A tryptophan on a loop marks this binding site, with an isoleucine, a tyrosine and several charged residues nearby. The target is a MobA-like NTP transferase domain-containing protein from Micromonosporaceae, and the design is a 78-residue minibinder. Every structure and outcome here comes from computation, and none has been confirmed by experiment.

Target sequence: MIILARGLGTRLRPVASGAHKTLEEVGGHPILSWILRELSTVTPTRIYLHLREPDADAARLAAAHMQPVEISVGPPTGYLPDVVDCARYGDRFTVVEADTVTHPGSLRNFLILADRIGASLDLCMGIAPAAANPIGPAVVVDEHGLVQAVSWTAAPTGLVPLGAWHWTRAMLSDAPAYAVRSTSIADYITWMISRGARVAAIAFPAGHNINTPADLAHARARVAAWTTLTERSTIA

Starting design, the first running best: MKLTIDEFLKKAKDPEFAKKIKKLFKKFSEEYDGEFEELVKRFIKLLRDQNIELEQNLIDEVEFEKYKEFKELFKKFL

Predicted complex (target, then binder):
């Protein structure tokens, strides 16, 4: 079960095209199109696209996808509460950020690996080099690949969250009560780890989370390099 | 400079410091696409660029009340 999380429904400022953020073009294609292309390479599953408001272009892209994509529209309630709401879909589900581009094949790898190892874990989360999410929290990972903290205040570790989270209902058991304190996913994950939750990191070798116009410019530069190399390899 | 949340709040009573922080926060808030909780958390990261390092463990219940005051300060800056 794959959930394309609500892009926040807010247009990027000041360079926004007036469209939903997931429709901004990177490498000549909407961010949503990059994500859907990755999902087309995995075993069919239910896909839910969460939007804060109706969007005709997003609906058109979803309808053109080879697998059914169900659109859910609703106001944002905070990041952690929005994840808790996804538990209505099942006991295990993957949230994919709709405002993130990842190197081709890496989201597929996350999905396959998380399904394989997720039964023994409370959460699998995507991580990347810090340049992929410059204003993201620091991820602390031990020598065994287990996440020890996702911290807004720790010194930089060179690792940040990126792209996807494979949640279990067990990991979310305290989230409704915790959300009164903080709606931050990072805070909740760190708190649950301190209470014995087992969280594994899965690496995204390259990508970019897009929160600001500077992020969009950086992501466009990176993906242009990917597109050029991919086209050359395919043609040759 | 390393500060706890409480030390930051005390320093923010100084009008000159508060004015500087408010200006930075308002500028970031105009560019950032996200919810208020995440806006504040990401701004904590940006404070490091201003040589301000917060040393607070935000998962502790005692520190939660101080963090609540911290959020209210930034809510007033909007």
């Amino acid at each position: 079960m794959i959930i394309l999380a609500r892009g926040l429904g807010t247009r990027l400022r000041p360079v926004a095209s007036g469209a939903h953020k997931t429709l901004e073009e990177v490498g000549g294609h909407p961010i949503l199109s990059w994500i859907l292309r990755e999902l087309s390479t995995v075993t069919p599953t239910r896909i839910y696209l969460h939007l804060r408001e109706p969007d005709a272009d997003a609906a058109r892209l979803a309808a053109a996808h080879m697998q059914p994509v169900e659109i859910s529209v609703g106001p944002p309630t905070g990041y952690l509460p929005d994840v808790v709401d996804c538990a209505r879909y099942g006991d295990r589900f993957t949230v994919v950020e709709a405002d993130t581009v990842t190197h081709p094949g890496s989201l597929r790898n996350f999905l396959i690996l998380a399904d394989r190892i997720g039964a023994s874990l409370d959460l699998c989360m995507g991580i990347a080099p810090a340049a992929a999410n410059p204003i993201g929290p620091a991820v602390v990972v031990d020598e065994h690949g287990l996440v020890q903290a996702v911290s807004w205040t720790a010194a930089p570790t060179g690792l940040v969250p990126l792209g996807a989270w494979h949640w279990t209902r067990a990991m979310l058991s305290d989230a409704p009560a915790y959300a009164v304190r903080s709606t931050s996913i990072a805070d909740y994950i760190t708190w649950m780890i301190s209470r014995g939750a087992r969280v594994a990191a899965i690496a995204f070798p390259a990508g970019h989370n897009i929160n600001t116009p500077a992020d969009l410019a950086h992501a466009r530069a990176r993906v242009a390099a990917w597109t050029t190399l991919t086209e050359r390899s395919t043609i040759a | 400079m390393k500060l706890t949340i409480d030390e930051f709040l005390k320093k923010a009573k100084d009008p000159e410091f508060a004015k500087k922080i408010k200006k930075l926060f308002k500028k970031f808030s105009e560019e950032y696409d996200g919810e208020f909780e995440e806006l504040v958390k990401r701004f904590i990261k940006l404070l490091r660029d201003q040589n301000i390092e917060l040393e607070q463990n935000l998962i502790d219940e005692v520190e939660f009340e101080k963090y609540k005051e911290f959020k209210e300060l930034f809510k007033k800056f909007l």

## Trial 1: E31M and G34A

Binder E31, on helix 2, grazes target N211, T212 and P213, while loop residue G34 brushes target Y79. The predicted result of E31M with G34A is a large setback. No reliable pose emerges, and such light contacts do not explain why. Both swaps are dropped.

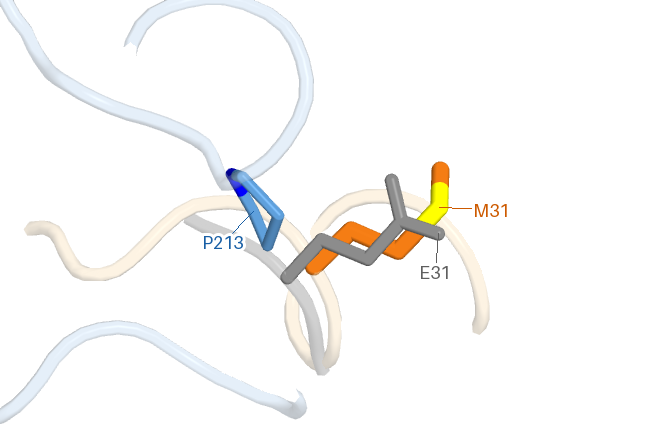
E31M is overlaid on the earlier pose near target P213, with the old side chain gray, the new one orange and the target blue. Only one of the repeated predictions is pictured each time, with dashes for its possible hydrogen bonds; some don't hold up in repeat predictions, and the text doesn't count them.

## Trial 2: R42K

Binder R42, on helix 3, rests against target I135 and W152 and hydrogen-bonds to N133 and the I135 backbone. On this prediction, R42K would leave binding about the same. Lysine keeps the packing and bonds to target N211 instead, suggesting that arginine's particular hydrogen bonds are replaceable. The running best stands.

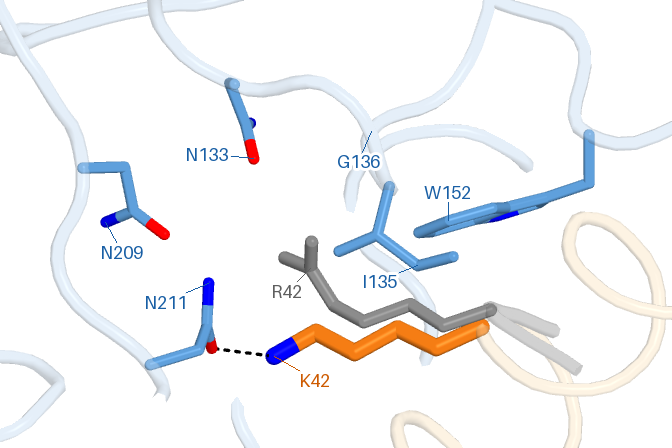
R42K is shown with target N133, I135, W152 and N211.

## Trial 3: Q56F and K71R

Binder loop residue Q56 makes a backbone hydrogen bond to target T153, and K71, on helix 4, has no lasting contact. With Q56F and K71R, the modelled association seems to improve. Phenylalanine lies against T153, and arginine reaches the backbone of target R181. Either could account for the gain, and both enter the running best.

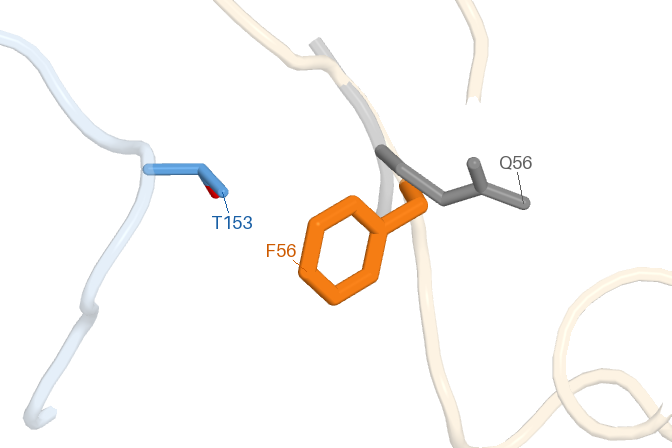
Q56F is shown beside target T153.

## Trial 4: D33M and E38D

Binder loop residue D33 touches target T10, forms a salt bridge with K21 and bonds backbone to backbone with N211. E38, on helix 3, lies against target Y79 and W152. Together, D33M and E38D are a predicted setback. Methionine adds packing around target T212 and P213 but gives up the salt bridge, while the shorter aspartate falls away from W152. Either loss may matter, and neither swap is kept.

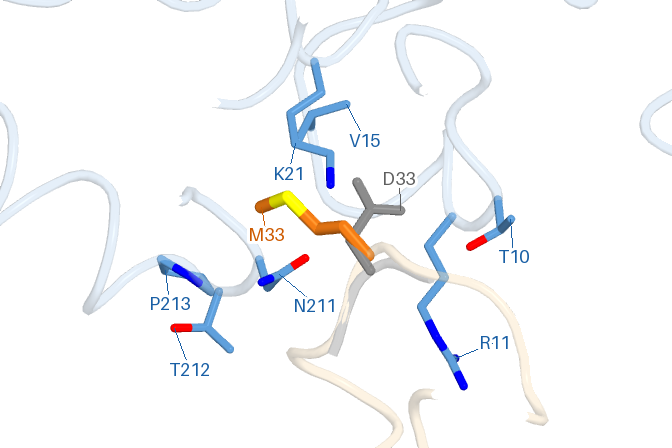
D33M is shown with target T10, K21, N211, T212 and P213.

## Trial 5: E37K

Binder E37, on helix 3, hydrogen-bonds to target S182 and touches S184, close to the like charge of D187. On this prediction, E37K would make binding much weaker. No dependable pose is found, although charge alone would favor lysine near D187. The serine contacts may matter more than that repulsion, and E37 stays.

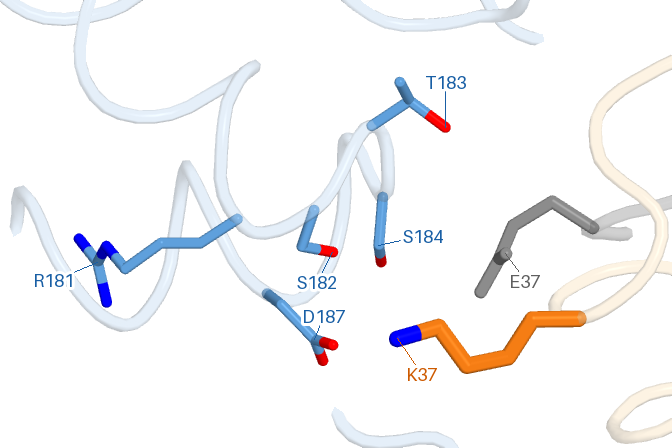
E37K is shown with target S182, S184 and D187.

## Trial 6: F28Y

Binder F28, on helix 2, leans on target I135. With F28Y, the modelled association seems to hold. Tyrosine makes the same contact, and its hydroxyl apparently adds little. The running best is unchanged.

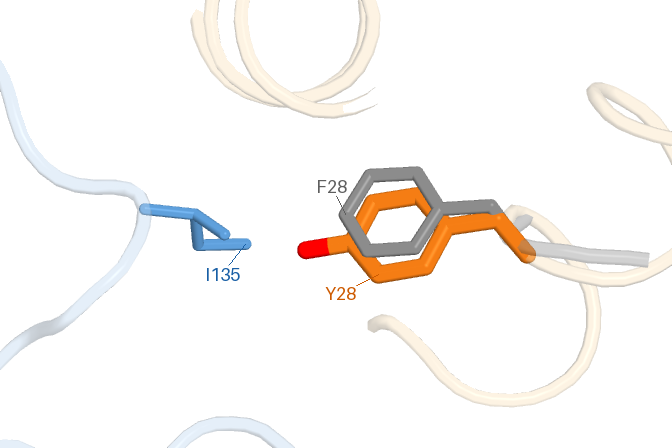
F28Y is shown against target I135.

## Trial 7: Y32F, E38D, K45I and L54V

Binder loop residue Y32 touches target N211, and E38 meets target Y79 and W152. K45, on helix 3, also meets W152, while L54, on strand 2, skims target T153. The combination of Y32F, E38D, K45I and L54V is a predicted setback. F32 and V54 keep similar contacts, and I45 adds target I135. D38 hydrogen-bonds to Y79 but again loses W152, making it a suspect, though it is never tested alone. The set is discarded.

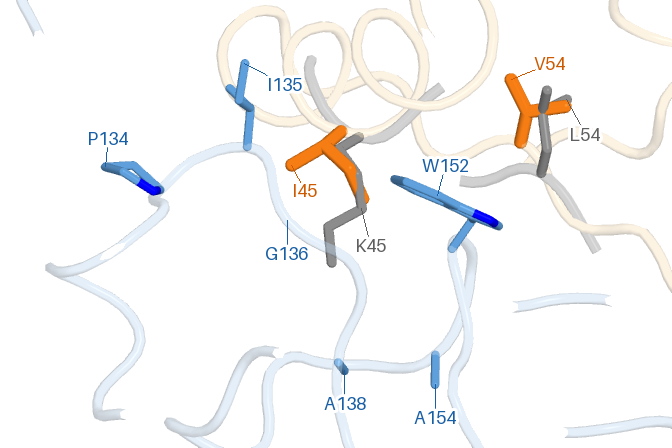
K45I and L54V are shown near target I135, W152 and A154.

## Trial 8: E37D and K41G

Binder E37 bonds to target S182. K41, a turn further along helix 3, lies against target W152 and forms a salt bridge with D187. On this prediction, E37D with K41G would make binding much weaker. Aspartate bonds to target T183 instead, while glycine loses the salt bridge and most of the packing. Glycine also tends to loosen helices, so it is a plausible cause, though the swaps cannot be separated. Neither is retained.

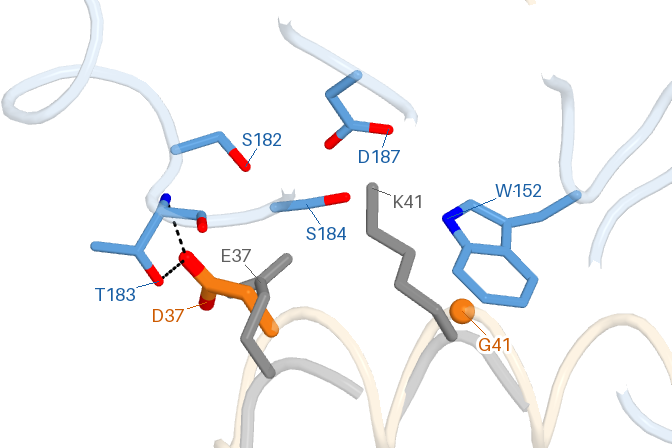
E37D and K41G are shown with target W152, S182, T183 and D187.

## Trial 9: I59M

Binder I59 sits in a loop against target W191. With I59M, the modelled association seems to improve. Methionine keeps W191 and extends to target Y178 and R181. Its flexible, unbranched side chain probably fits this aromatic patch more fully, and it joins the running best.

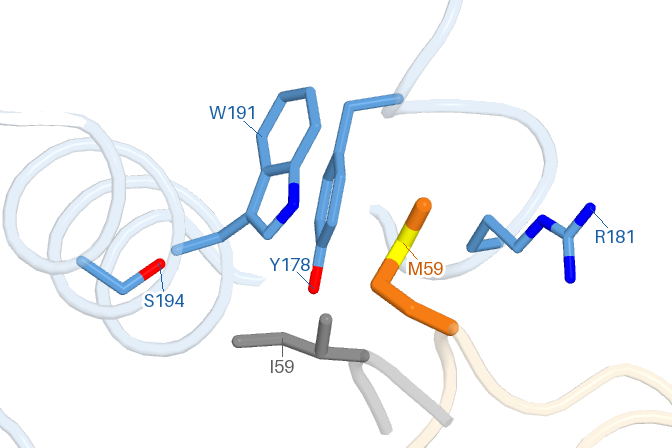
I59M is shown with target Y178, R181 and W191.

## Trial 10: Y32D

Binder Y32 now rests on target I135 and N211. Y32D is a large predicted setback. Aspartate only grazes I135, and binder F28 loses its hold on that residue too. A short, charged side chain probably cannot cover this nonpolar surface as a ring does. Y32 stays.

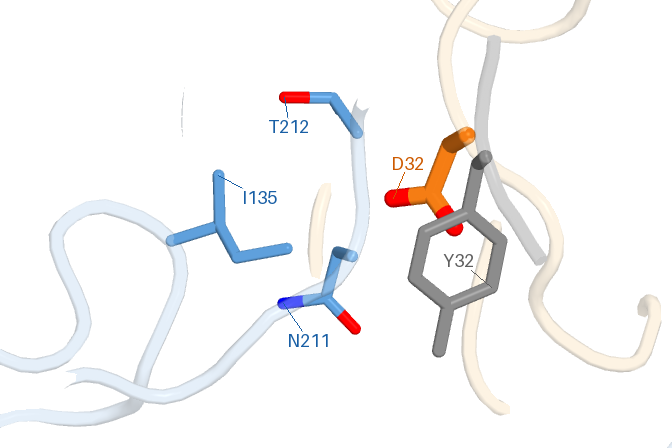
Y32D is shown with target I135, N211 and T212.

## Trial 11: R42Q and F64D

Binder R42 touches target I135 and W152, and F64, on helix 4, lies against target R181. On this prediction, R42Q with F64D would make binding much weaker. The variant has no trustworthy pose. Losing the ring beside arginine or changing the packing at 42 could be responsible, and both swaps are dropped.

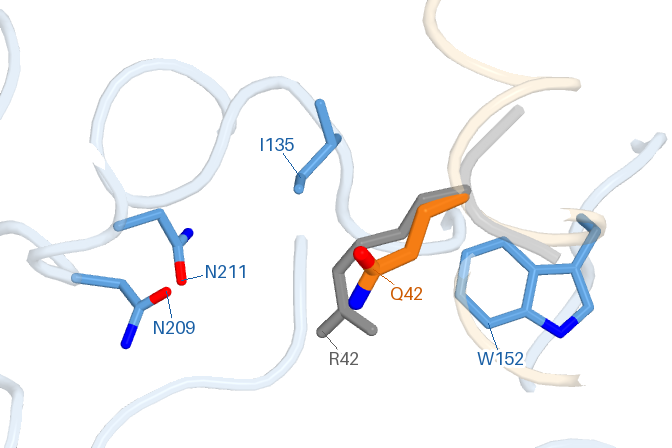
R42Q is shown with target I135, W152, N209 and N211.

## Trial 12: E38L and L58E

Binder E38 now only brushes target Y79, W152 and S184, while loop residue L58 bonds through its backbone to target R181. With E38L and L58E, the modelled association seems to deteriorate sharply. Leucine settles against both aromatic rings. Glutamate keeps the backbone bond but brings negative charge close to target D187, and that repulsion may outweigh any packing gained. The running best stands.

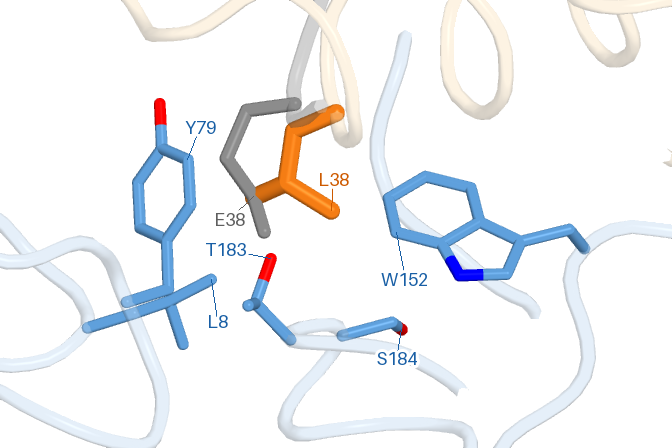
E38L is shown with target Y79, W152 and S184.

## Trial 13: D33G, G34L, E35L and R42V

In the loop before helix 3, binder D33 engages target R11, L12, K21 and N211, and G34 has no lasting contact. E35 bonds to the backbone of target G78 and Y79, near the like charge of D82. R42 touches target I135 and W152. Together, D33G, G34L, E35L and R42V are a predicted improvement.

L35 lies across target P76, G78 and Y79 with no charge to oppose D82, and V42 preserves the packing on I135 and W152. G33 gives up the K21 salt bridge, while L34 makes only glancing contacts. Nonpolar packing may repay the lost polar bonds, but no single swap can take the credit. All four enter the running best.

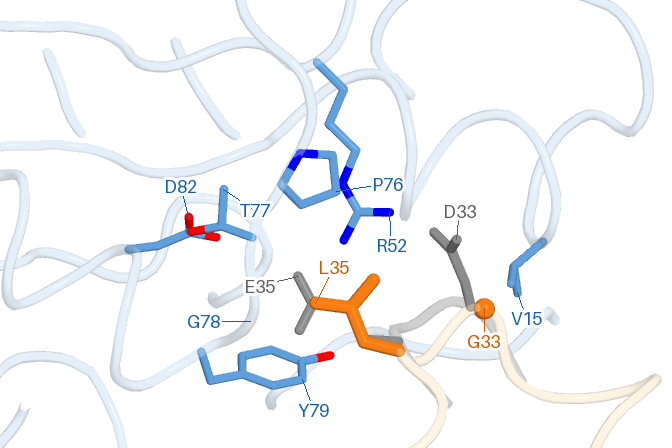
D33G and E35L are shown with target P76, G78, Y79 and D82.

## Trial 14: Y32E and K41R

Binder Y32 covers target I135, N211 and T212, while K41 touches target W152 and S184 and pairs with D187. On this prediction, Y32E with K41R would make binding much weaker. Arginine preserves the salt bridge and W152 contact, whereas glutamate hardly reaches the target. The parallel with Y32D points to the lost ring as the likelier cause. Neither swap is kept.

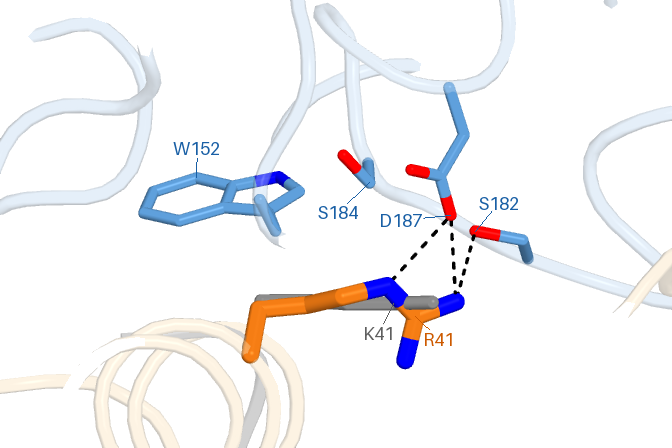
K41R is shown with target W152, S182, S184 and D187.

## Trial 15: K41G, V42E, K45V and M59K

Binder K41, V42 and K45 all touch target W152. K41 also pairs with target D187, V42 and K45 meet I135, and K45 bonds to the P134 backbone. Binder M59 rests on target Y178 and W191. With K41G, V42E, K45V and M59K, the modelled association seems to deteriorate sharply. No credible pose remains. Removing a salt bridge while putting charges against nonpolar patches could explain this, and the set is discarded.

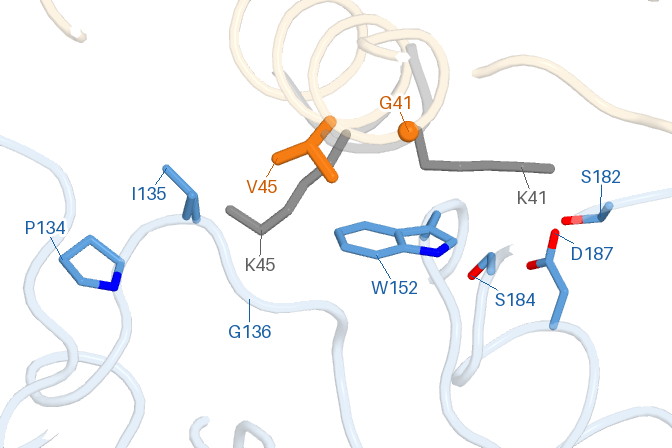
K45V and K41G are overlaid on the earlier pose near target P134, I135, W152 and D187.

## The overall best

The design from trial 13 is the overall best, carrying D33G, G34L, E35L, R42V, Q56F, I59M and K71R. Its modelled interface is confident, and its predicted binding is far better than the starting design's.

Final sequence: MKLTIDEFLKKAKDPEFAKKIKKLFKKFSEEYGLLFEELVKVFIKLLRDQNIELEFNLMDEVEFEKYKEFRELFKKFL

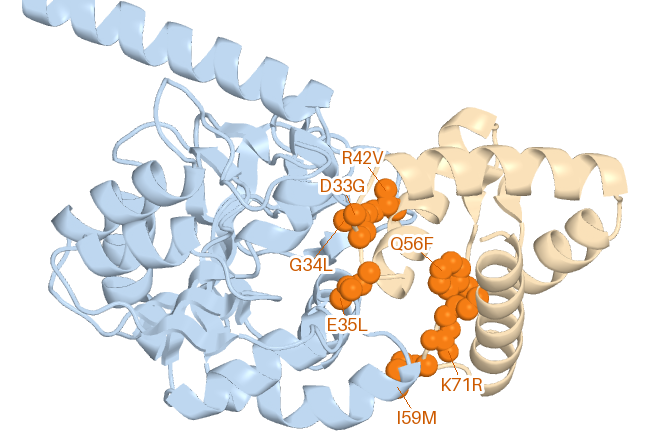
The final complex shows the target in pale blue and the binder in pale orange, with changed side chains as orange spheres.

The predictions favor a binder that covers target W152 and I135 with helix 3. Binder positions 38, 41, 42 and 45 supply that packing, with a positive charge at 41 facing target D187. Position 42 accommodates arginine, lysine or, alongside other swaps, valine, so its hydrocarbon contact seems to be what counts. The clearest single preferences are a ring at 32 against target I135 and N211, methionine at 59 against Y178 and W191, and glutamate over lysine at 37.

With less direct support, the predictions favor binder L35 beside target Y79, R48 and F56 at target T153, and the L58 backbone, E61 and F64 around target R181. They argue against acids at binder position 32 and lysine at 37. From combined swaps only, they also caution against shortening 38, placing glycine at 41 and adding negative charge at 58, near target D187.